# A nanobody against a Chloroflexota 3-hydroxybutyryl-CoA dehydrogenase

A tryptophan in a surface loop marks the nanobody's site on this 3-hydroxybutyryl-CoA dehydrogenase from Chloroflexota. Nearby lie a β-strand and a flanking helix. All structures and effects on binding described here are computed estimates, plausible but not measured.

Target sequence: MKVAIAGERPFVQEIGKLCVEAGHDTVVYLVEDFHSAVQSGWAMPEAANADVAIELHNETAASKEELLVSLGAAIPPNALLFTSALATSVTQAASWVRNPERVIGFGVVPPIKRQGIVELAKGLLTTDETLERAMQFAATMNYESVVVADGPGLVRARTICCLINEAAGALLEGVATAADIDKAMKLGTNYPYGPLEWGDYIGLDTVLGVMNGLFNEWGEDRYRPSPMLKRLVQARKLGRKTGAGFYQYEKS

Starting nanobody: EVQLVESGGGVVQPGGSLRLSCAASGFTVSSYVMYWYRQAAGIERELIARITTEGTTNYVDSVKGRFTISRDNSENTMYLQMNSLRAEDTGLYYCAKSENKNASYLELIWGQGTLVTVSS

Predicted starting complex, target first:
């Protein structure tokens, strides 16, 4: 199939590789490059002929809206449009896009495996036909689909970001060092990462976005972002992609 | 092995011209969509121009009419002709190619960059 992907690192790279490996004719745009090309009137035949578009931008609701509006206008009106349902509900994302019935939410948490389970969610505007098309596309990528209810972060991202937020609170309160929190959690849960290093891999702006999305959706204090997480994002210490987050990283 | 080597950067006065070269090895330049990016100090790399496999050229608004991307398939080299240079054109200039023909922008293979300084 012809697949157009637009969003941010590391999501677009990981998803793009999976699409290429699955045999799809794939184009990937970073958000800023997509906007520059559209604003400058570039011919974008890869987007204009896409069967499937995948949006992977969760930095802010405003920037996600801007990308979804532009991407939705650039692709054919009946193209399947996946939106990353991390910080924003599928219903909200679909409300920004022309032909919202084609919009399906999915949940991804880096690192993205070559095969396994993908969460799919309909918004209020999404048709059953769109869900069936999304499940068929996921199968081409060697994924089994699990249909879940709409909401910020779906199942995995919601659960993992809440864990990261709690670990950030423990760090702020001086319970242990970042390394010891992560060690205790890895050995205690058999998860592939400790929560603080996992947050740095995902991106702390994304983690904060999911927490804010959950807090706005439910209005409950358990979703309130930790001050540690908020301050790191304000300082632009977003994790691996910025060379610093809960930890320090070697810049490339 | 795939390599991209930029050259032709330097110091030039406002209104001046420079021609950047991107010498390619390990692949055929005409078989891939090729790009020029630039990076000013403290700013992320920005896309400025592309040339498609068909030879179609595209530019961002800030360089339209001043910059020209081209290629010489016999020398396996891409060029960026920069005219009417301004102080805001100062930065490190990179050429790039997509990693494979099936995925533009998926993974870019970068050169090391060449520095352009526009100052009086």
């Amino acid at each position: 199939m012809k697949v157009a992907i637009a969003g941010e690192r590391p999501f677009v790279q990981e998803i793009g590789k999976l699409c290429v490996e699955a045999g799809h004719d794939t184009v990937v745009y970073l958000v800023e490059d997509f906007h520059s090309a559209v604003q400058s009137g570039w011919a974008m035949p890869e987007a204009a002929n896409a069967d499937v578009a995948i949006e992977l931008h969760n930095e802010t609701a405003a920037s996600k809206e801007e990308l979804l509006v532009s991407l939705g206008a650039a692709i054919p009106p009946n193209a399947l449009l996946f939106t990353s349902a991390l910080a924003t509900s599928v219903t909200q994302a679909a409300s920004w896009v022309r032909n919202p019935e084609r919009v399906i939410g999915f949940g991804v948490v880096p690192p993205i495996k070559r095969q396994g389970i993908v969460e799919l969610a309909k918004g209020l505007l999404t048709t059953d036909e769109t869900l069936e098309r999304a499940m068929q596309f996921a199968a081409t990528m060697n994924y089994e689909s699990v249909v879940v209810a709409d909401g910020p972060g779906l199942v995995r991202a919601r659960t993992i970001c809440c864990l990261i937020n709690e670990a950030a609170g423990a760090l702020l309160e001086g319970v242990a060092t970042a390394a010891d929190i992560d060690k205790a959690m890895k050995l205690g849960t058999n998860y592939p990462y400790g929560p603080l290093e996992w947050g740095d891999y995902i991106g702390l702006d994304t983690v904060l976005g999911v927490m804010n999305g959950l807090f706005n959706e439910w209005g409950e204090d358990r979703y309130r972002p930790s001050p540690m997480l908020k301050r790191l994002v304000q300082a632009r210490k977003l994790g691996r992609k910025t060379g610093a987050g809960f930890y320090q990283y070697e810049k490339s | 092995e795939v390599q991209l080597v930029e050259s032709g950067g330097g110091v030039v006065q406002p209104g001046g011209s420079l021609r950047l070269s991107c010498a390619a090895s390990g692949f055929t330049v005409s078989s891939y969509v090729m790009y020029w990016y630039r990076q000013a100090a403290g700013i992320e790399r920005e896309l400025i121009a592309r040339i498609t496999t068909e030879g179609t050229t595209n530019y961002v608004d800030s360089v339209k009419g001043r910059f020209t991307i081209s290629r010489d398939n016999s020398e396996n080299t891409m060029y960026l002709q920069m005219n009417s240079l301004r102080a805001e054109d100062t930065g490190l200039y990179y050429c790039a190619k997509s990693e494979n023909k099936n995925a533009s922008y998926l993974e870019l293979i970068w050169g090391q960059g060449t520095l352009v300084t526009v100052s009086s």

Numbering is sequential along each chain and follows no antibody scheme.

In the starting model, binder Leu47, Arg50 and Asn58 surround target Trp42, which also hydrogen-bonds to the backbone of binder Tyr59. Framework residues reach target Asp33 and Ser40. In CDR3, residues 102 to 104 pair backbone to backbone with the target strand at Thr26 and Val28. Binder Leu106 lies between that strand and the helix, and binder Glu107 forms a salt bridge with target Lys17. This nanobody is the initial working design.

## The tryptophan loop and the groove between strand and helix

In this model, Tyr59Thr, Asn102Gly and Leu106Asp together appear to leave the binder worse at binding the target. The variant has no reliable pose, so its contacts are unknown. Leu106 rests against target Gln13, Gly16, Lys17 and Val28, where burying a carboxylate is probably costly. Glycine may also loosen the backbone that pairs with target Thr26.

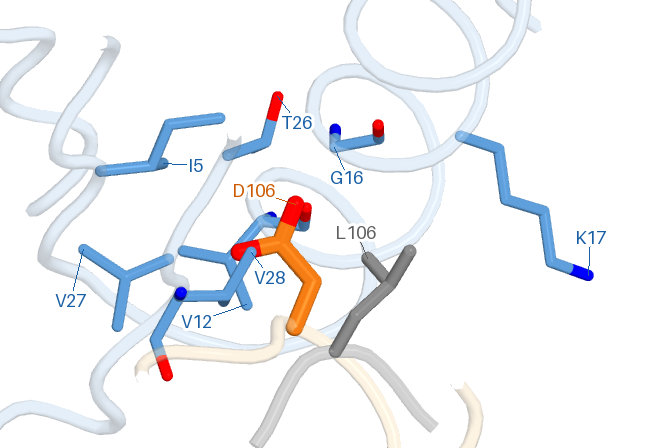
Leu106Asp laid onto the earlier pose near target Gly16, Lys17 and Val28, with the old side chain gray, the new one orange and target residues blue. Here and below, any dashes link polar atoms that lie close in one sampled model; only those that persist from model to model count as bonds in the text.

Computationally, the binder carrying Asn58Pro, Tyr59Glu and Leu106Trp binds less favorably than the working design. It cannot be placed with confidence. Proline may distort the CDR2 segment that meets target Trp42, and tryptophan may be too large for the groove, but the effects cannot be separated. The starting sequence stays.

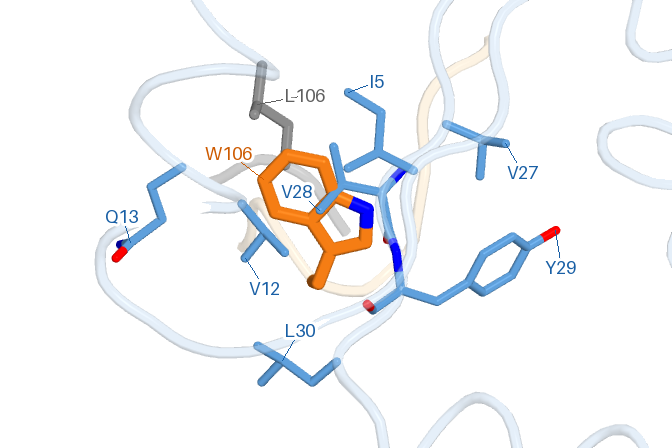
Leu106Trp laid onto the earlier pose, with target Val12, Gln13, Val28 and Leu30.

Tyr59Leu, Ser104Thr, Tyr105Met and Leu106Phe are predicted to make binding much stronger. Phe106 keeps target Gln13 and Val28 and exchanges Gly16 and Lys17 for Arg9, Val12 and Leu30. Thr104, whose β-branched side chain suits a strand, adds backbone bonding to target Thr26 and packing against Val27.

Leu59 preserves the backbone bond to target Trp42, which binder Val60 now also touches. Met105 only grazes target Val28, whereas tyrosine lay against Val28 and Tyr29. Better strand pairing and a better-filled groove may explain the gain, although no change is isolated. All four enter the working design.

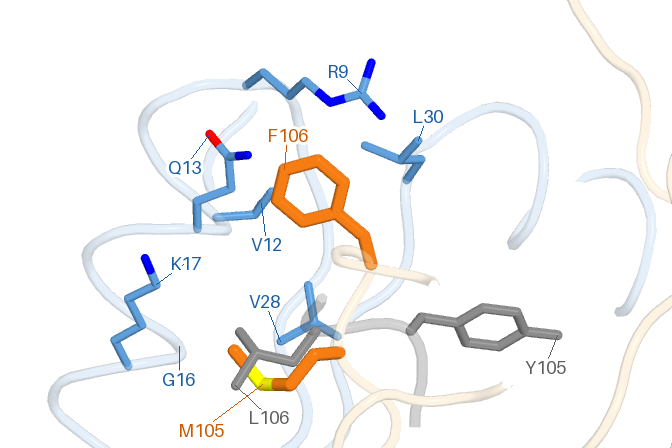
Leu106Phe and Tyr105Met, with target Arg9, Val12, Gln13, Val28 and Leu30.

The binder bearing Asn102Glu, Thr104Tyr, Met105Gly and Phe106Leu is expected to hold the target far less well than the working design. No dependable pose emerges. Leucine at 106 docks in the starting design, so the aromatic ring's removal is unlikely to be the whole cause. A bulky tyrosine beside a flexible glycine may upset pairing with target Thr26 and Val28.

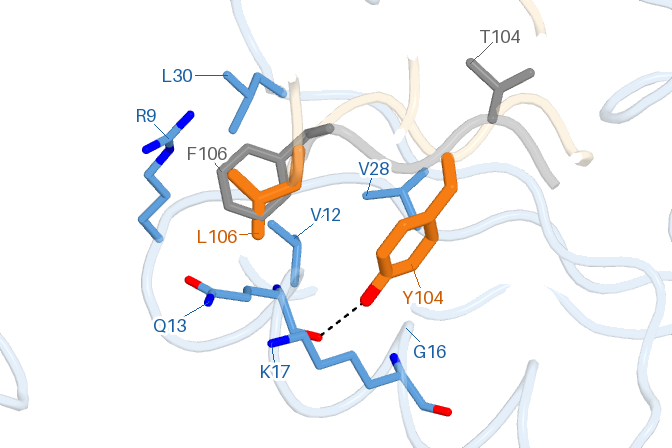
Phe106Leu and Thr104Tyr, with target Val12, Gln13, Val28 and Leu30.

## CDR2 beside the tryptophan loop

In this model, Asn58Glu alone appears to weaken binding. Glutamate lies against target Trp42 as asparagine does and adds a hydrogen bond to the backbone of target Ala43. These contacts do not explain the loss, and the change is set aside.

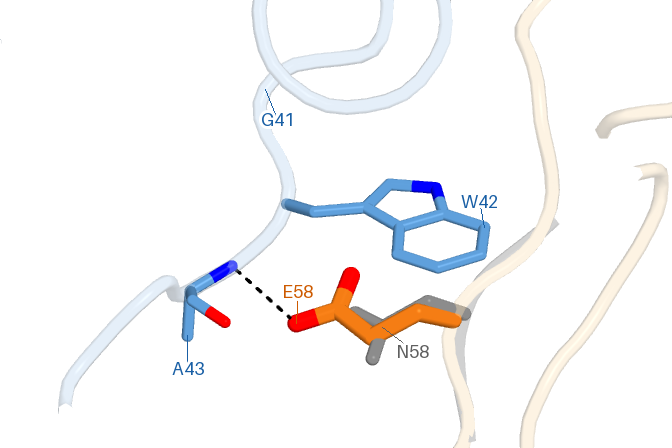
Asn58Glu, with target Gly41, Trp42 and Ala43.

Computationally, the Thr52Leu variant compares unfavorably with the working design. Threonine has no steady target contact, and leucine only brushes target Glu46, while binder Arg50 gains a salt bridge to that residue. A hydrophobic side chain with little to cover may be a liability. Thr52 stays.

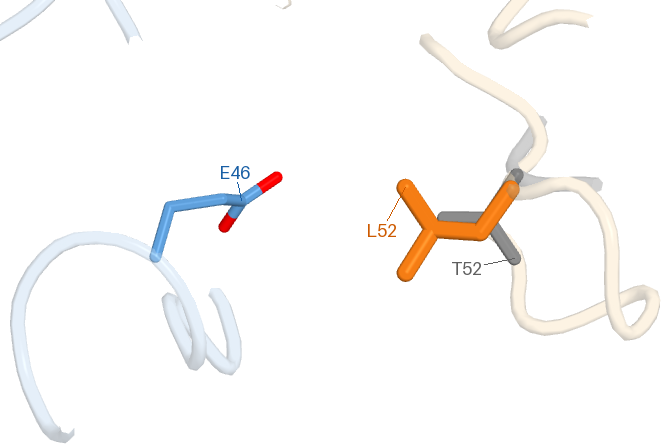
Thr52Leu, with target Glu46.

## CDR3 along the strand and helix

Asn100Val, Ala103Thr and Glu107Trp are predicted to make binding much weaker. The variant's placement is uncertain. Asn100 and Ala103 only skim the target near Val20, whereas Glu107 lies against target Gln13 and pairs with Lys17. Tryptophan cannot supply that charge, which may contribute to the loss.

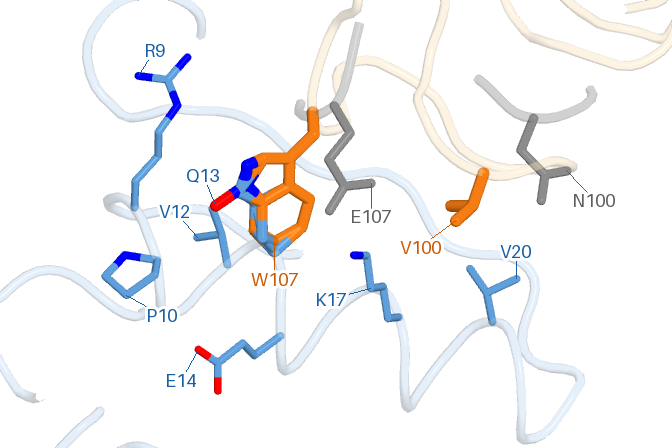
Glu107Trp and Asn100Val, with target Gln13, Lys17 and Val20.

The binder bearing Asn100Leu, Ala103Leu and Thr104Asp is expected to adhere far more poorly than the working design. It has no trustworthy pose. Aspartate is a poor strand former and lacks threonine's methyl group, so it may undo the pairing with the target strand and the packing against Val27. The leucines could also share responsibility.

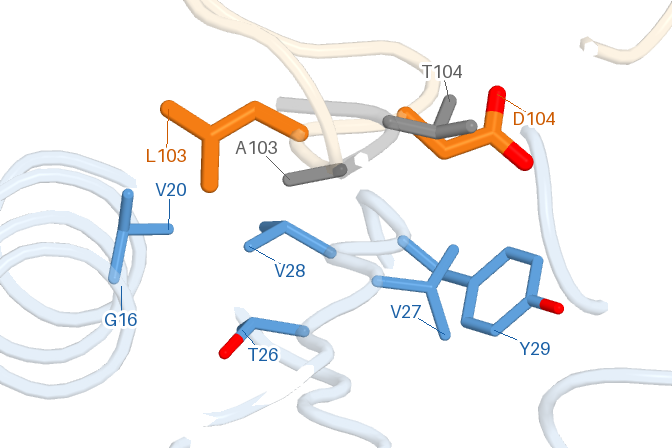
Thr104Asp and Ala103Leu, with target Val20, Thr26, Val27 and Val28.

In this model, Asn100Arg alone appears to leave the binder far worse at binding. No reliable pose remains, which asparagine's slight contact with target Val20 does not explain. Asn100 may help shape CDR3, or a long cationic side chain may fit badly here. It remains asparagine in the working design.

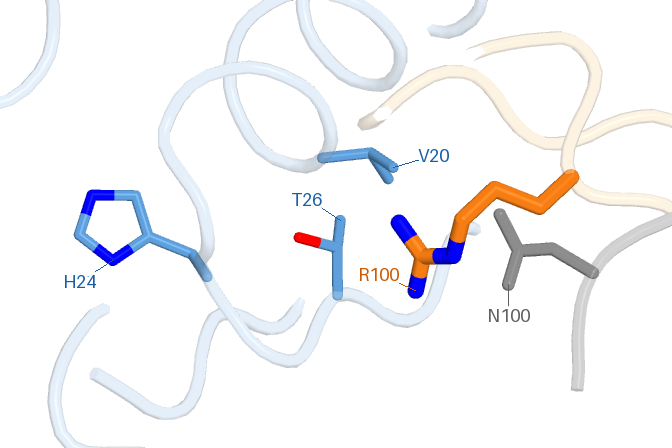
Asn100Arg laid onto the earlier pose, with target Val20, His24 and Thr26.

## CDR2 and CDR3 across the site

Computationally, the binder carrying Arg50Phe, Phe106Ser and Glu107Asp binds far less favorably than the working design. Its pose is unresolved, but each change plausibly costs something. Phenylalanine cannot reproduce arginine's hydrogen bond to the backbone of target Ala43, serine is too small to fill the groove, and aspartate has less reach toward target Lys17.

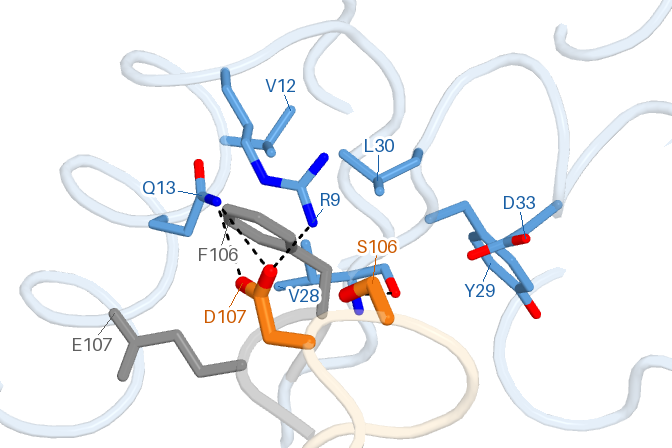
Phe106Ser and Glu107Asp, with target Arg9, Val12, Gln13 and Val28.

Arg50Gln, Leu59Tyr, Asn100Pro and Thr104Glu are predicted to weaken binding greatly. Again the binder cannot be placed reliably. Tyrosine at 59 supports the backbone bond to target Trp42 in the starting design. Likelier causes are therefore the loss of arginine beside Trp42, or disturbance of CDR3 by proline and glutamate.

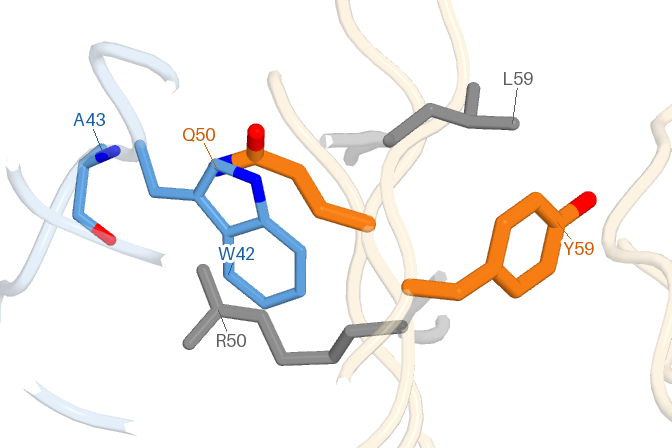
Arg50Gln and Leu59Tyr, with target Trp42 and Ala43.

The binder bearing Asn58Glu, Ser98Asp and Glu99Leu is expected to hold the target better than the working design. Glu58 again touches target Trp42 and bonds to the Ala43 backbone, while positions 98 and 99 make no lasting target contact before or after. Elsewhere, target Glu46 gains a salt bridge with binder Arg50 and packing from Thr104. Binder Tyr37 and Leu47 leave target Asp33, and binder Glu44 approaches the like-charged target Glu32.

Because Asn58Glu alone is unfavorable, the gain seems to need one or both CDR3 changes, perhaps through an effect on loop shape. All three are carried forward. In this working design, Phe106 lies against target Gln13, Gly16, Lys17, Val20 and Val28.

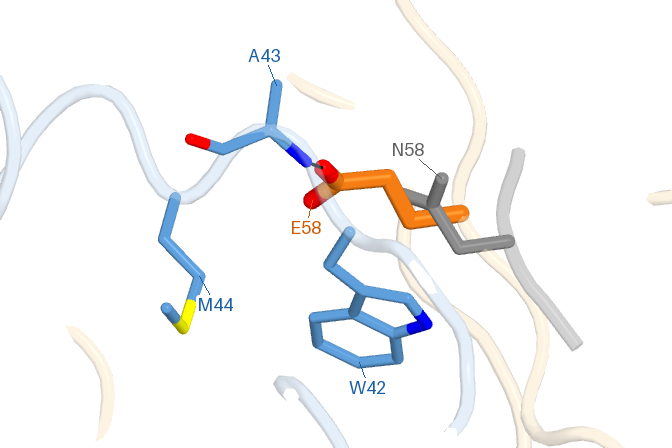
Asn58Glu, with target Trp42, Ala43 and Met44.

In this model, Arg50Tyr appears to impair binding severely. Arginine lies against target Trp42 while pairing with Glu46, and the tyrosine variant finds no convincing pose. This isolated change suggests that an aromatic ring cannot replace arginine's combination of reach and positive charge.

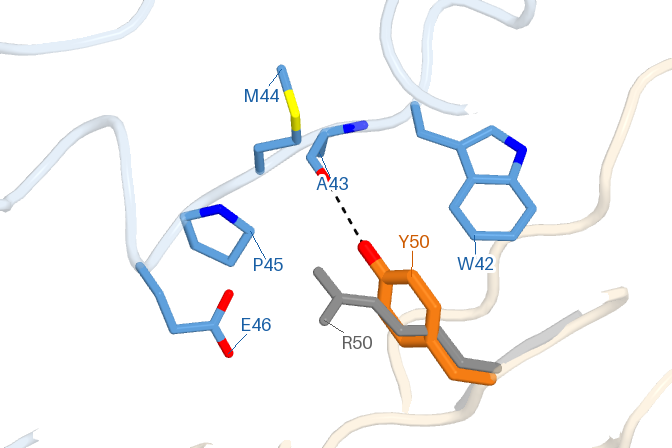
Arg50Tyr, with target Trp42, Ala43, Pro45 and Glu46.

Computationally, the variant with Leu59Phe, Thr104Asn and Phe106Tyr compares very unfavorably with the working design. Phe59 keeps the backbone bond to target Trp42, but Asn104 loses the strand pairing and only grazes target Val28. Tyr106 bonds to the backbone of target Gln13 yet gives up Gly16, Lys17 and Val20. Binder Asn102 loses its bond to target Thr26, and Arg50 its salt bridge. New contacts with target Asp33 and Ala43 apparently do not compensate.

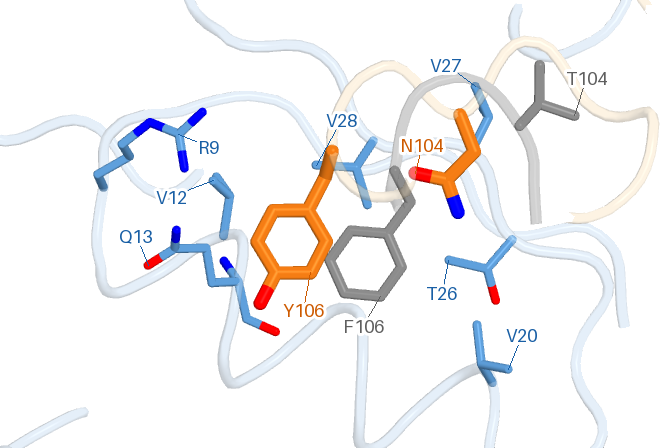
Phe106Tyr and Thr104Asn, with target Gln13, Val20, Thr26 and Val28.

Arg50Lys, Glu58Gln, Leu59Ile and Phe106Leu are predicted to make binding much weaker. Gln58 retains glutamate's contacts, but Lys50 touches target Trp42 without pairing with Glu46. Ile59 loses the backbone bond to Trp42, and Leu106 does not reach target Val20. Contacts with target Val27 and Ser40 also diminish, although binder Glu107 regains its salt bridge to Lys17. Small losses from conservative changes seem to accumulate, and none is kept.

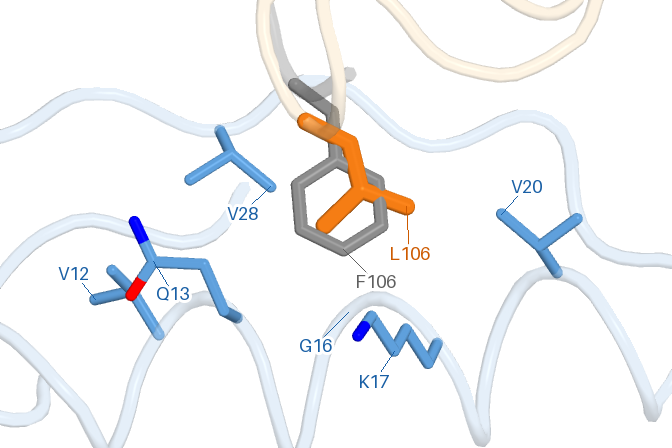
Phe106Leu, with target Gln13, Gly16, Lys17, Val20 and Val28.

## CDR2 facing target residues 42 to 46

The binder bearing Glu58Ile is expected to adhere less well than the working design. Isoleucine meets target Pro45 in place of Trp42, and its side chain cannot hydrogen-bond to Ala43. The backbone bonds from binder Leu59 to target Trp42 and from Asp61 to target Ser40 also disappear. These losses probably outweigh a new bond from binder Asn102 to the backbone of target Val20. Glu58 stays.

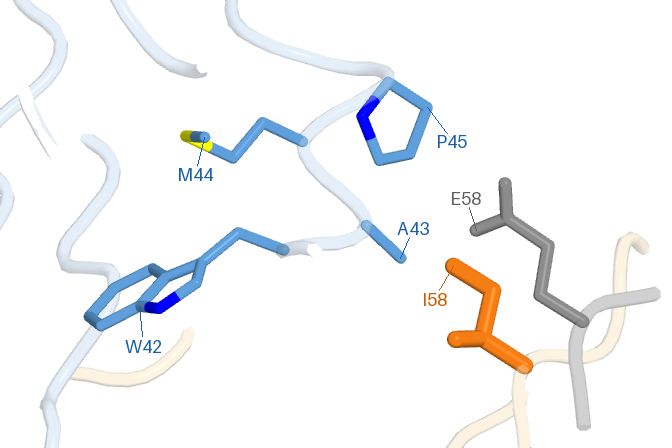
Glu58Ile, with target Trp42, Ala43 and Pro45.

In this model, Thr52Leu on the current working design appears to leave the binder better at binding the target. Threonine has no steady partner, whereas leucine now rests against the nonpolar ring of target Pro45. Earlier, the same change only brushes Glu46, so the intervening changes at 58, 98 and 99 may have brought a better surface within reach. Leu52 is retained.

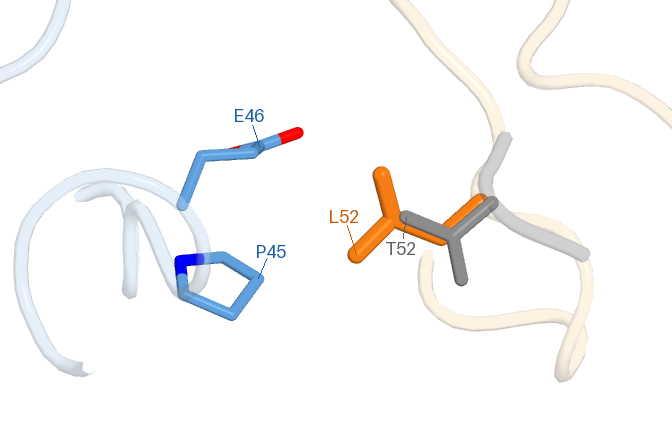
Thr52Leu, with target Pro45 and Glu46.

## The whole interface

This variant is the best overall, with a confidently modelled interface and far better predicted binding than the start. It carries Thr52Leu, Asn58Glu, Tyr59Leu, Ser98Asp, Glu99Leu, Ser104Thr, Tyr105Met and Leu106Phe.

Final nanobody: EVQLVESGGGVVQPGGSLRLSCAASGFTVSSYVMYWYRQAAGIERELIARILTEGTTELVDSVKGRFTISRDNSENTMYLQMNSLRAEDTGLYYCAKDLNKNATMFELIWGQGTLVTVSS

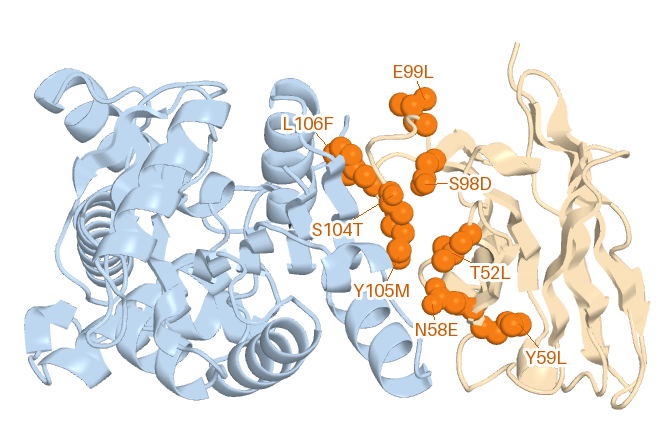
The final complex, with the target pale blue, the binder pale orange and side chains that differ from the start as orange spheres.

The predictions favor a binder that encloses target Trp42 while pairing with the target strand. Around the tryptophan, they favor Leu47 for packing, Arg50 for packing and a salt bridge to target Glu46, and a backbone bond from position 59. Binder Asp61 and Lys64 hold target Ser40. Glutamate at 58, bonding to target Ala43, and leucine at 52, covering target Pro45, are favored only in designs that also carry Asp98 and Leu99.

In CDR3, the predictions favor backbone pairing from Asn102 and a strand-forming Thr104 to target Thr26 and Val28. Met105 rests on target Tyr29, and a nonpolar aromatic Phe106 fills the groove between strand and helix.

Single changes argue against tyrosine at 50, isoleucine at 58 and arginine at 100. With less certainty, because they occur only in combinations, the predictions also disfavor replacing Thr104 with acidic, amide or bulky side chains, and placing small, polar or oversized ones at 106.